# Refining a minibinder against a PadR family regulator

The target was a PadR family transcriptional regulator from Eubacteriales, or possibly one domain of it.

Target sequence: MDNNKSNFRRGSVELMVLYLLSLRDYYGYELTQILKEQTNGVMDIPVGSLYPALYKLIDAGLISDYKMPAGKRLMRVYYHLEASGKKRLELLLKDYRETHEAINNILNYTGDEEIHE

Starting binder sequence: DVEELEEEFEELMREMEEYMEEYMEENGVLDEEERESLRNYFRHIFKAIYYNGKDEGFSEEEIKEYFIEIVEAYFNQ

Computed backbone of the complex, before any changes:
């Protein structure tokens, strides 16, 4: 596990995984590659961290998994977004957008405004 | 073939389950409901690591090492 350099990165994994699975079913390695490539390396999640996170989503009923043949003597474990996962994604997106705006409001505060009694 | 792969998975899964049971005993996991929950947790994780790892060309030894790291991390937190 990375040394937890940013709680923002850890807290974002559920949102990003649920979003990617809303586009189509992926298998675990695809998720790691998309996360790494599309975030320019910011979300470089080792498989030892990704699969536990995926299981938590399965246990919560938000996603499911299934096996598919990938060739001669090859199988892949794919993940599928469930209806409850779609609803969770909507809530997470709303929460992310609101939190992002709130944080930026504080980061843009200059201290010029008078504090009211 | 796929059937042969499944047999190899089941054999390695049994080996990893024995390893996992050792860690549960060492860490004082006595409640059977908790033990069963952990078995399901790690079984699902190992399944994903095994099949996707084989698809990506990882050796059986590399797959076992990844799983052991996860088990150890869980109990050493």
């Amino acid at each position: 596990m990375d040394n937890n350099k940013s709680n923002f990165r850890r807290g974002s994994v559920e949102l990003m995984v649920l979003y990617l699975l809303s586009l189509r079913d992926y298998y675990g390695y695809e998720l790691t590659q998309i996360l790494k490539e599309q975030t320019n390396g910011v979300m470089d999640i080792p498989v030892g961290s990704l699969y536990p996170a995926l299981y938590k989503l399965i246990d919560a009923g938000l996603i499911s998994d299934y096996k598919m043949p990938a060739g001669k003597r090859l199988m892949r474990v794919y993940y599928h977004l469930e209806a409850s996962g779609k609803k969770r994604l909507e809530l997470l997106l709303k929460d992310y957008r609101e939190t992002h705006e709130a944080i930026n409001n504080i980061l843009n505060y200059t201290g010029d405004e008078e504090i009211h009694e | 073939d796929v059937e042969e792969l499944e047999e190899e998975f089941e054999e390695l899964m049994r080996e990893m389950e024995e390893y996992m049971e050792e860690y549960m005993e060492e860490n004082g996991v006595l409640d059977e409901e908790e033990r069963e929950s952990l078995r399901n947790y790690f079984r699902h994780i190992f399944k994903a690591i095994y099949y996707n790892g084989k698809d990506e060309g990882f050796s059986e030894e590399e797959i076992k090492e990844y799983f052991i790291e996860i088990v150890e991390a869980y109990f050493n937190q």

All structures and outcomes described here were computed predictions, and none was checked by experiment.

## Step 1: Glu6Phe

Carrying Glu6Phe, the binder was predicted to bind more weakly than the starting design, the initial reference. Glu6, in the binder's first helix, had formed a salt bridge with target Lys67. The variant could not be placed reliably on the target, so its contacts were unknown, but a bulky aromatic ring may have suited this charged spot poorly. Glu6 stayed.

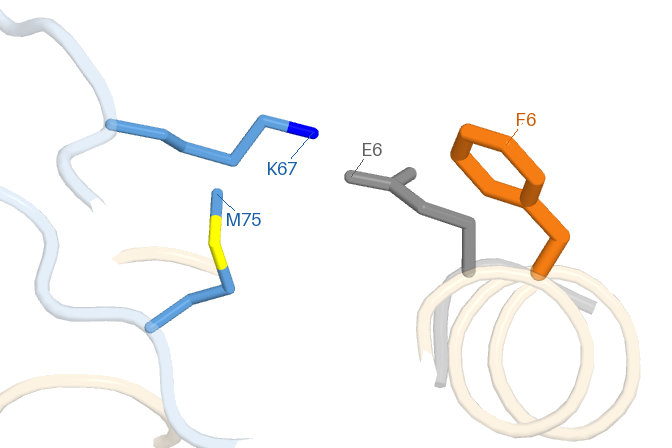
Glu6Phe is overlaid on the reference pose near target Lys67 and Met75, with the old side chain gray, the new one orange and target residues blue. Each close-up shows one of several predicted models, with close polar atoms joined by dashes; a bond that most other predictions lack is treated as absent in the text.

## Step 2: Ala48Tyr, Tyr51Ile and Ile70Asn

For Ala48Tyr, Tyr51Ile and Ile70Asn together, predicted binding was down. In the binder's second helix, Ala48 had rested against target Tyr51, and the binder's own Tyr51 against target Lys67, Met75 and Val77. Ile70, in the third helix, had covered target Gly48. No dependable arrangement emerged for the variant. Crowding or lost nonpolar contact were plausible causes, but no single replacement could be blamed. All were dropped.

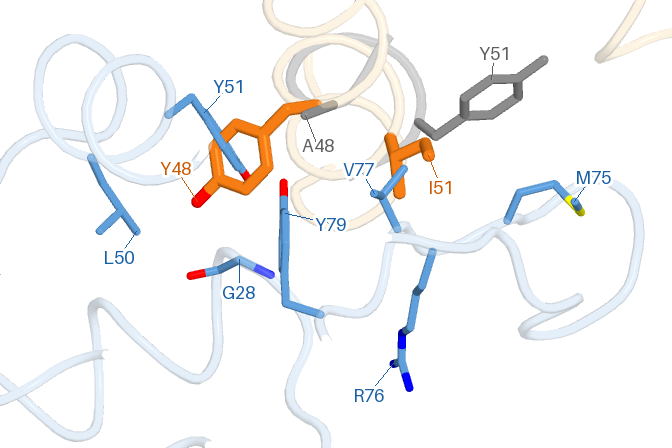
Ala48Tyr and Tyr51Ile are overlaid on the reference pose near target Tyr51, Met75, Val77 and Tyr79.

## Step 3: Asn52Leu, Lys54Leu and Glu56Val

Due to Asn52Leu, Lys54Leu and Glu56Val, all in the binder's second helix, the modelled interaction was undermined. Asn52 had hydrogen-bonded to target Tyr51 and the Val77 backbone, Glu56 had bonded to target Tyr27, and Lys54 had sat near the like-charged target Arg73. The variant's position was uncertain. Nonpolar side chains cannot make those hydrogen bonds, which may have outweighed any relief of repulsion. The set was discarded.

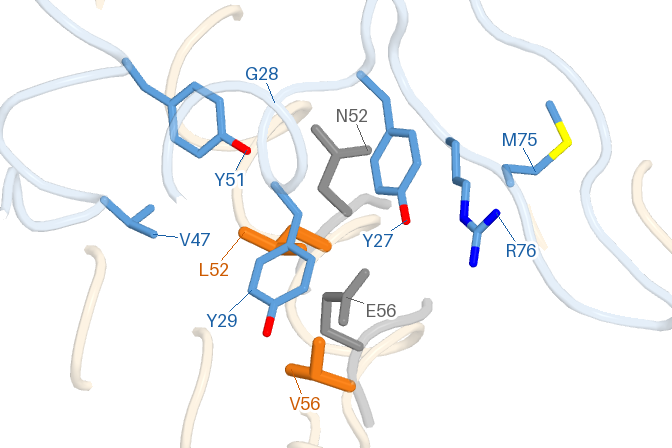
Asn52Leu and Glu56Val are shown with target Tyr27, Tyr29, Tyr51 and Arg76.

## Step 4: Glu4Trp

On this prediction, Glu4Trp made binding weaker. Glu4, in the binder's first helix, had paired with target Arg73, whereas the variant had no trustworthy placement. Trading a complementary charge for a large ring may have been responsible, and the reference kept its glutamate.

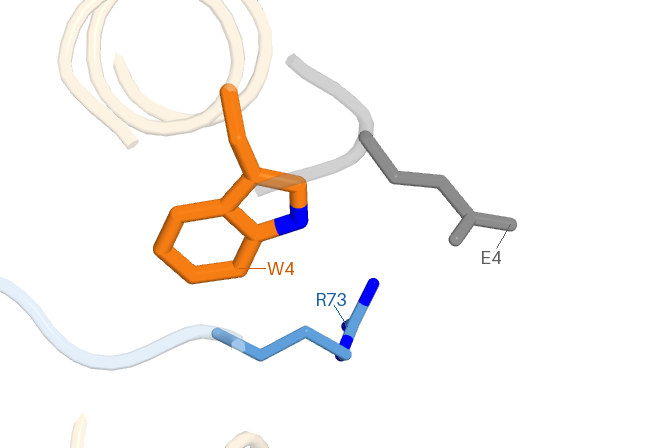
Glu4Trp is overlaid on the reference pose beside target Arg73.

## Step 5: Glu8Arg

Carrying Glu8Arg, the binder was expected to bind about as well as the reference. The first-helix glutamate had also formed a salt bridge with target Arg73, while arginine found no lasting partner. A backbone hydrogen bond appeared between binder Val2 and target Lys72. The bridge thus seemed dispensable or readily offset, and the replacement was not kept.

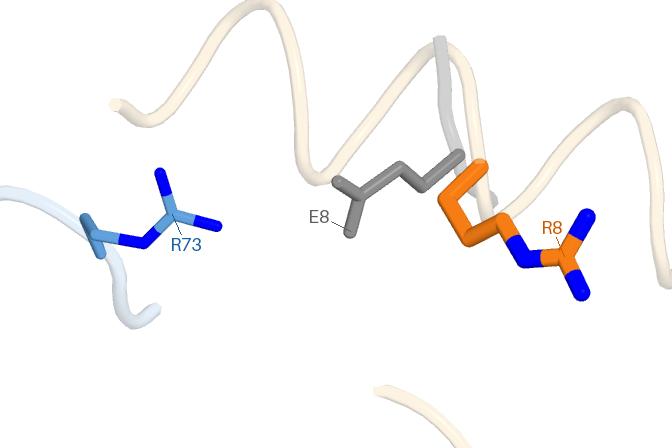
Glu8Arg is shown with target Arg73.

## Step 6: Glu56Ser

For Glu56Ser, computed binding was flat. Binder Glu56 had bonded to target Tyr27 and leaned on target Tyr29, but the shorter serine only grazed Tyr29. Binder Ile45 also lost contact with target Tyr51. The glutamate's hydrogen bond apparently added little overall, and the reference stood.

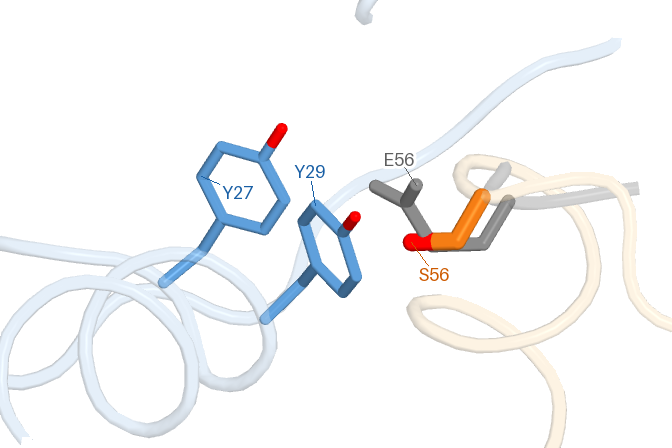
Glu56Ser is shown with target Tyr27 and Tyr29.

## Step 7: Asp1Gln

With Asp1Gln, the predicted interaction was undisturbed. At the binder's N-terminus, both side chains merely brushed target Arg73, which may explain why the charge mattered so little. Binder Asn52 gained packing against target Tyr51 without evident benefit. Asp1 remained.

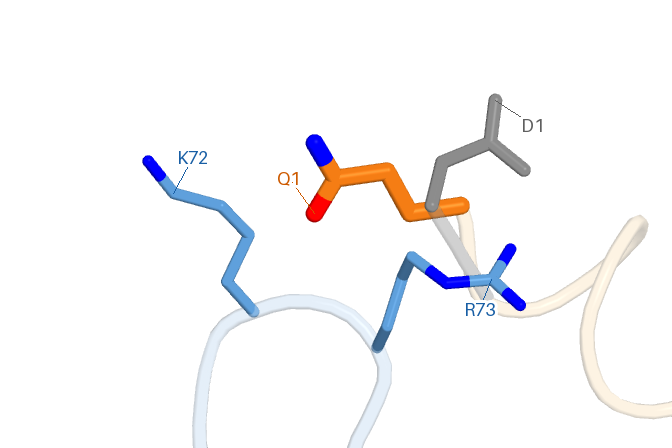
Asp1Gln is shown with target Lys72 and Arg73.

## Step 8: Glu4Asp, Leu5Ala and Asp55Asn

As modelled, Glu4Asp, Leu5Ala and Asp55Asn made binding no different. Binder Asp4 preserved the salt bridge to target Arg73, and Ala5 touched that arginine, whereas leucine had reached target Leu74 and Met75. In the second helix, Asn55 exchanged a salt bridge with target Arg76 for a hydrogen bond, and Ile45 lost contact with target Tyr51. Gains and losses may have cancelled. None of the replacements was retained.

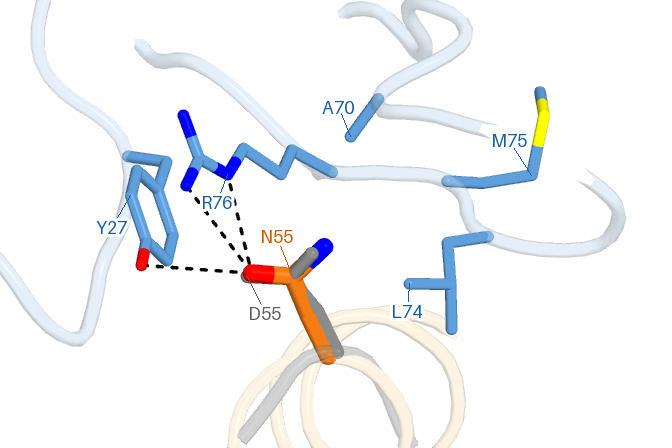
Asp55Asn is shown with target Tyr27, Leu74, Met75 and Arg76.

## Step 9: Val2Tyr

Carrying Val2Tyr, the binder was predicted to bind more strongly and became the reference. Near the start of the first helix, valine had contacted only target Met75. Tyrosine kept that contact, reached target Pro69 and Arg73, and hydrogen-bonded to the backbone of target Gly71. Its broad ring and polar tip probably suited a surface offering both side chains and exposed backbone.

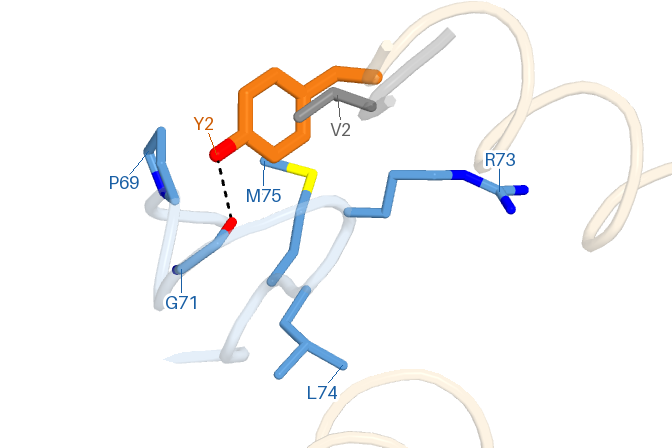
Val2Tyr is shown with target Pro69, Gly71, Arg73 and Met75.

## Step 10: Glu8Arg, Tyr19Phe and Lys54Met

The prediction for Glu8Arg, Tyr19Phe and Lys54Met was that binding stayed level. Binder position 8 again lost its bridge to target Arg73, position 19 in the first helix had no stable target contact either way, and position 54 only skimmed target Leu74 as lysine or methionine. Binder His44 gained a hydrogen bond to target Asp65. The altered positions seemed peripheral, and the set was left behind.

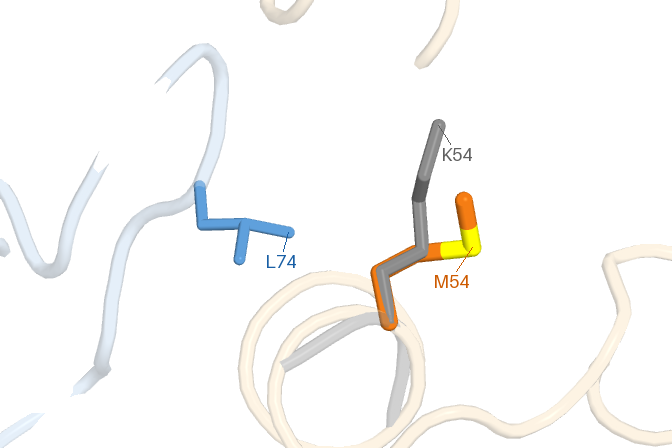
Lys54Met is shown with target Leu74.

## Step 11: Asp55Ser

Due to Asp55Ser, the computed interaction was greatly reinforced, and the variant became the reference. Binder Ser55 still lay against target Arg76, with a hydrogen bond in place of aspartate's salt bridge. Neighbouring Glu56 now paired with that arginine, while binder Lys47 lost its bridge to target Asp65. A small neutral hydroxyl may have let Arg76 engage positions 55 and 56 together. Asparagine had brought no gain in step 8, hinting that size mattered too, though other replacements clouded that comparison.

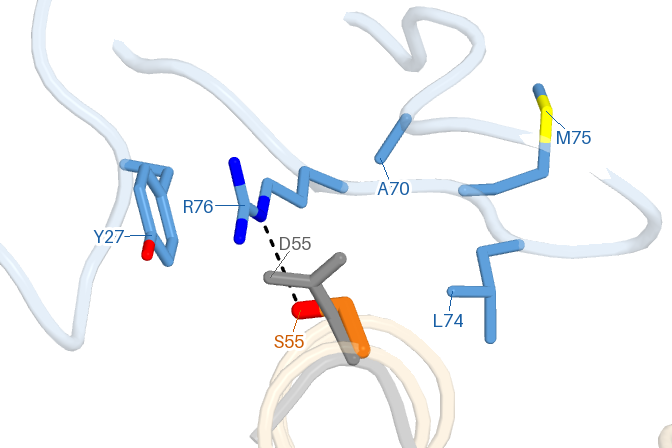
Asp55Ser is shown with target Tyr27, Leu74, Met75 and Arg76.

## Step 12: Tyr19Phe

On this prediction, Tyr19Phe alone left binding much the same. Neither ring at binder position 19 engaged the target consistently, so removing the hydroxyl presumably changed little at the interface. Tyr19 stayed.

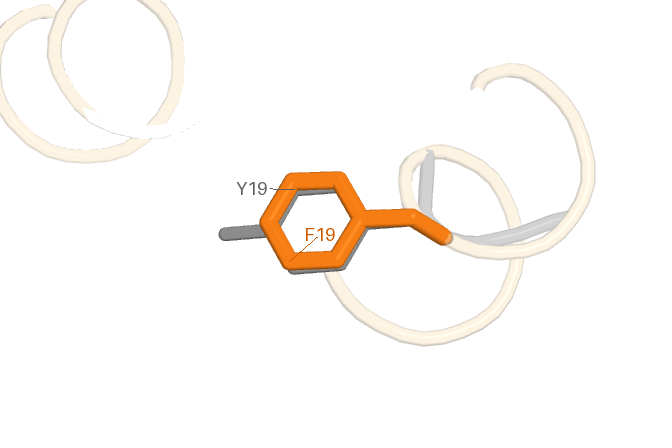
Tyr19Phe is shown with no target residue close enough to draw.

## Step 13: Phe58Ile

Carrying Phe58Ile, the binder was expected to bind more tightly and became the reference. Position 58, in the loop between the binder's second and third helices, had no persistent target contact before or after. Binder Ala48 gained contact with target Val77, perhaps through a shift of the helix, but the contacts gave no direct explanation.

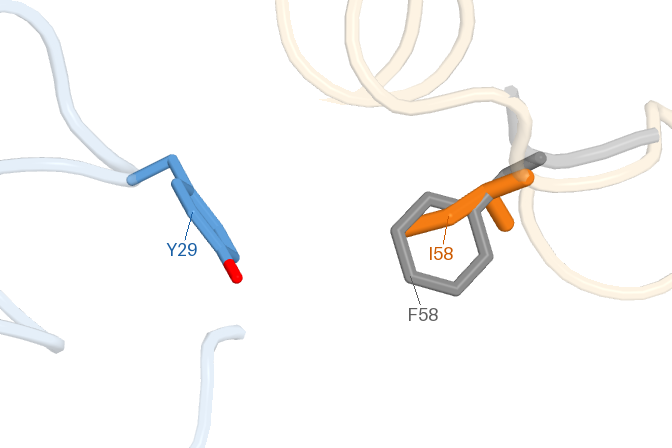
Phe58Ile is shown with target Tyr29.

## Step 14: Ser55Gly

For Ser55Gly, predicted binding was sharply down. Glycine gave up serine's hydrogen bond and packing with target Arg76 and scarcely reached target Leu74. Binder Asn52 and Glu56 also lost their packing against target Tyr27. Besides removing the hydroxyl, glycine may have loosened this end of the helix through its backbone flexibility. Ser55 was kept.

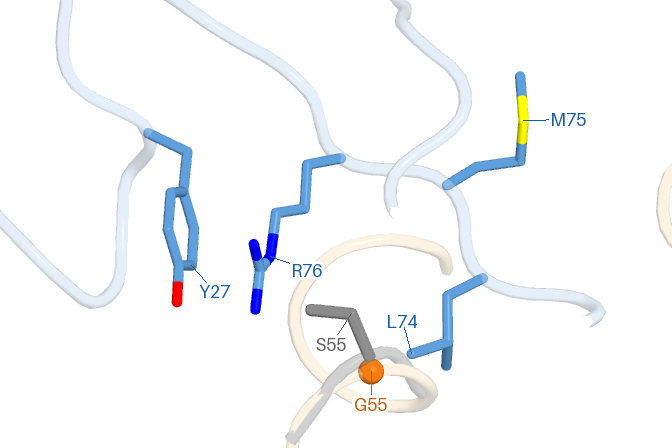
Ser55Gly is shown with target Tyr27, Leu74, Met75 and Arg76.

## Step 15: Ile49Met

With Ile49Met, the modelled interaction was about as strong as before. Both side chains reached from the binder's second helix to target Tyr51, suggesting that either nonpolar shape served. Binder His44, Tyr66 and Ile70 lost contacts with target Asp65, Val47 and Pro52, respectively, and it was unclear why this cost so little. Ile49 remained.

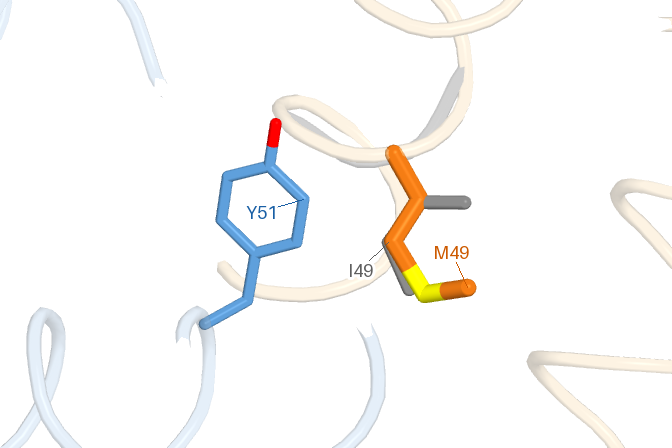
Ile49Met is shown with target Tyr51.

## Step 16: Asn52Asp

As computed, Asn52Asp made binding stronger, and it joined the reference. Binder Asp52 kept asparagine's hydrogen bonds to target Tyr51 and the Val77 backbone, and added bonds to the backbone of target Gly28 and Tyr29. A carboxylate accepts hydrogen bonds through both oxygens, which probably suited this cluster of backbone groups. Binder Ile49 and Ile58 gained contact with target Val47 and Tyr29, respectively. Binder Glu56 lost its packing against target Tyr27, and Glu6 its bridge to target Lys67, so that bridge appeared inessential.

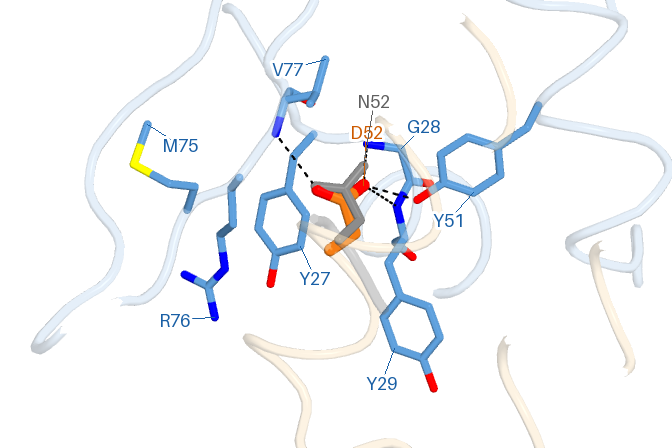
Asn52Asp is shown with target Tyr27, Gly28, Tyr29, Tyr51 and Val77.

## Step 17: Gly53Leu, Glu56Val and Ile70Val

Carrying Gly53Leu, Glu56Val and Ile70Val, the binder was predicted to bind more strongly, and all were adopted. In the second helix, Leu53 reached target Tyr29 and Val47, where glycine had made no stable contact. Binder Val56 stayed against Tyr29 but surrendered glutamate's polar links to target Tyr27 and Arg76. Val70, like isoleucine, covered target Gly48 and Pro52. Leucine may have filled a nonpolar gap and steadied the helix, but its contribution was not isolated.

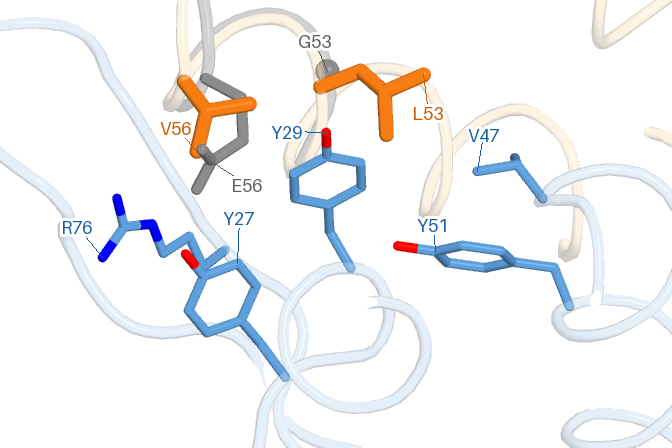
Glu56Val and Gly53Leu are shown with target Tyr27, Tyr29, Val47 and Arg76.

## The resulting design

The design from step 17 was the best overall, with predicted binding far stronger than at the start. It carried Val2Tyr, Asn52Asp, Gly53Leu, Asp55Ser, Glu56Val, Phe58Ile and Ile70Val.

Final binder sequence: DYEELEEEFEELMREMEEYMEEYMEENGVLDEEERESLRNYFRHIFKAIYYDLKSVGISEEEIKEYFIEVVEAYFNQ

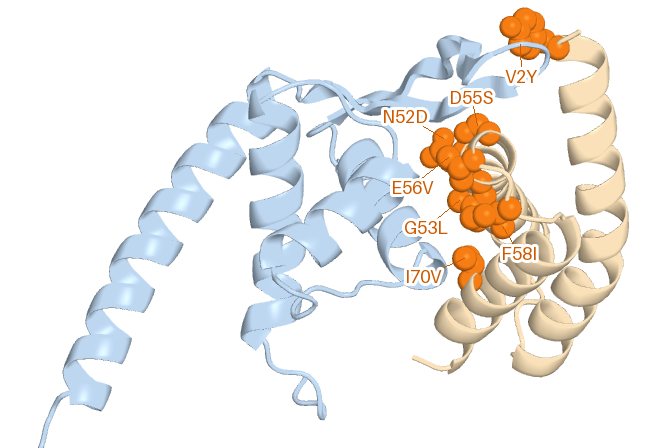
The whole final complex is shown with the target pale blue, the binder pale orange and the side chains that differ from the start as orange spheres.

## What this target wanted from a binder

The predictions favored an interface built on the binder's second helix, with short polar side chains at specific points. Aspartate at position 52 met the target backbone at Gly28, Tyr29 and Val77, and serine at 55 engaged target Arg76.

Around them, the favored surface was largely nonpolar or aromatic. Binder Ile45, Ala48 and Ile49 surrounded target Tyr51, and binder Tyr51 lay across target Lys67, Met75 and Val77. Binder Leu53, Val56 and Ile58 gathered around target Tyr29, while Tyr41 and His44 met target Tyr55. From the third helix, Tyr66 and Val70 covered target Val47, Gly48 and Pro52. Many of these positions were never tested alone.

On the first helix, the predictions favored tyrosine at position 2, spanning target Gly71, Arg73 and Met75, and an acidic residue at 4 facing Arg73. Binder positions 1, 8 and 19 were indifferent to the replacements tried.

The predictions disfavored bulky aromatics at binder positions 4 and 6, glycine at 55, and the joint change at 48, 51 and 70. They also disfavored making 52, 54 and 56 nonpolar together. Since other variants tolerated nonpolar residues at 54 and 56, the likeliest thing to avoid there was losing the hydrogen bonds at position 52.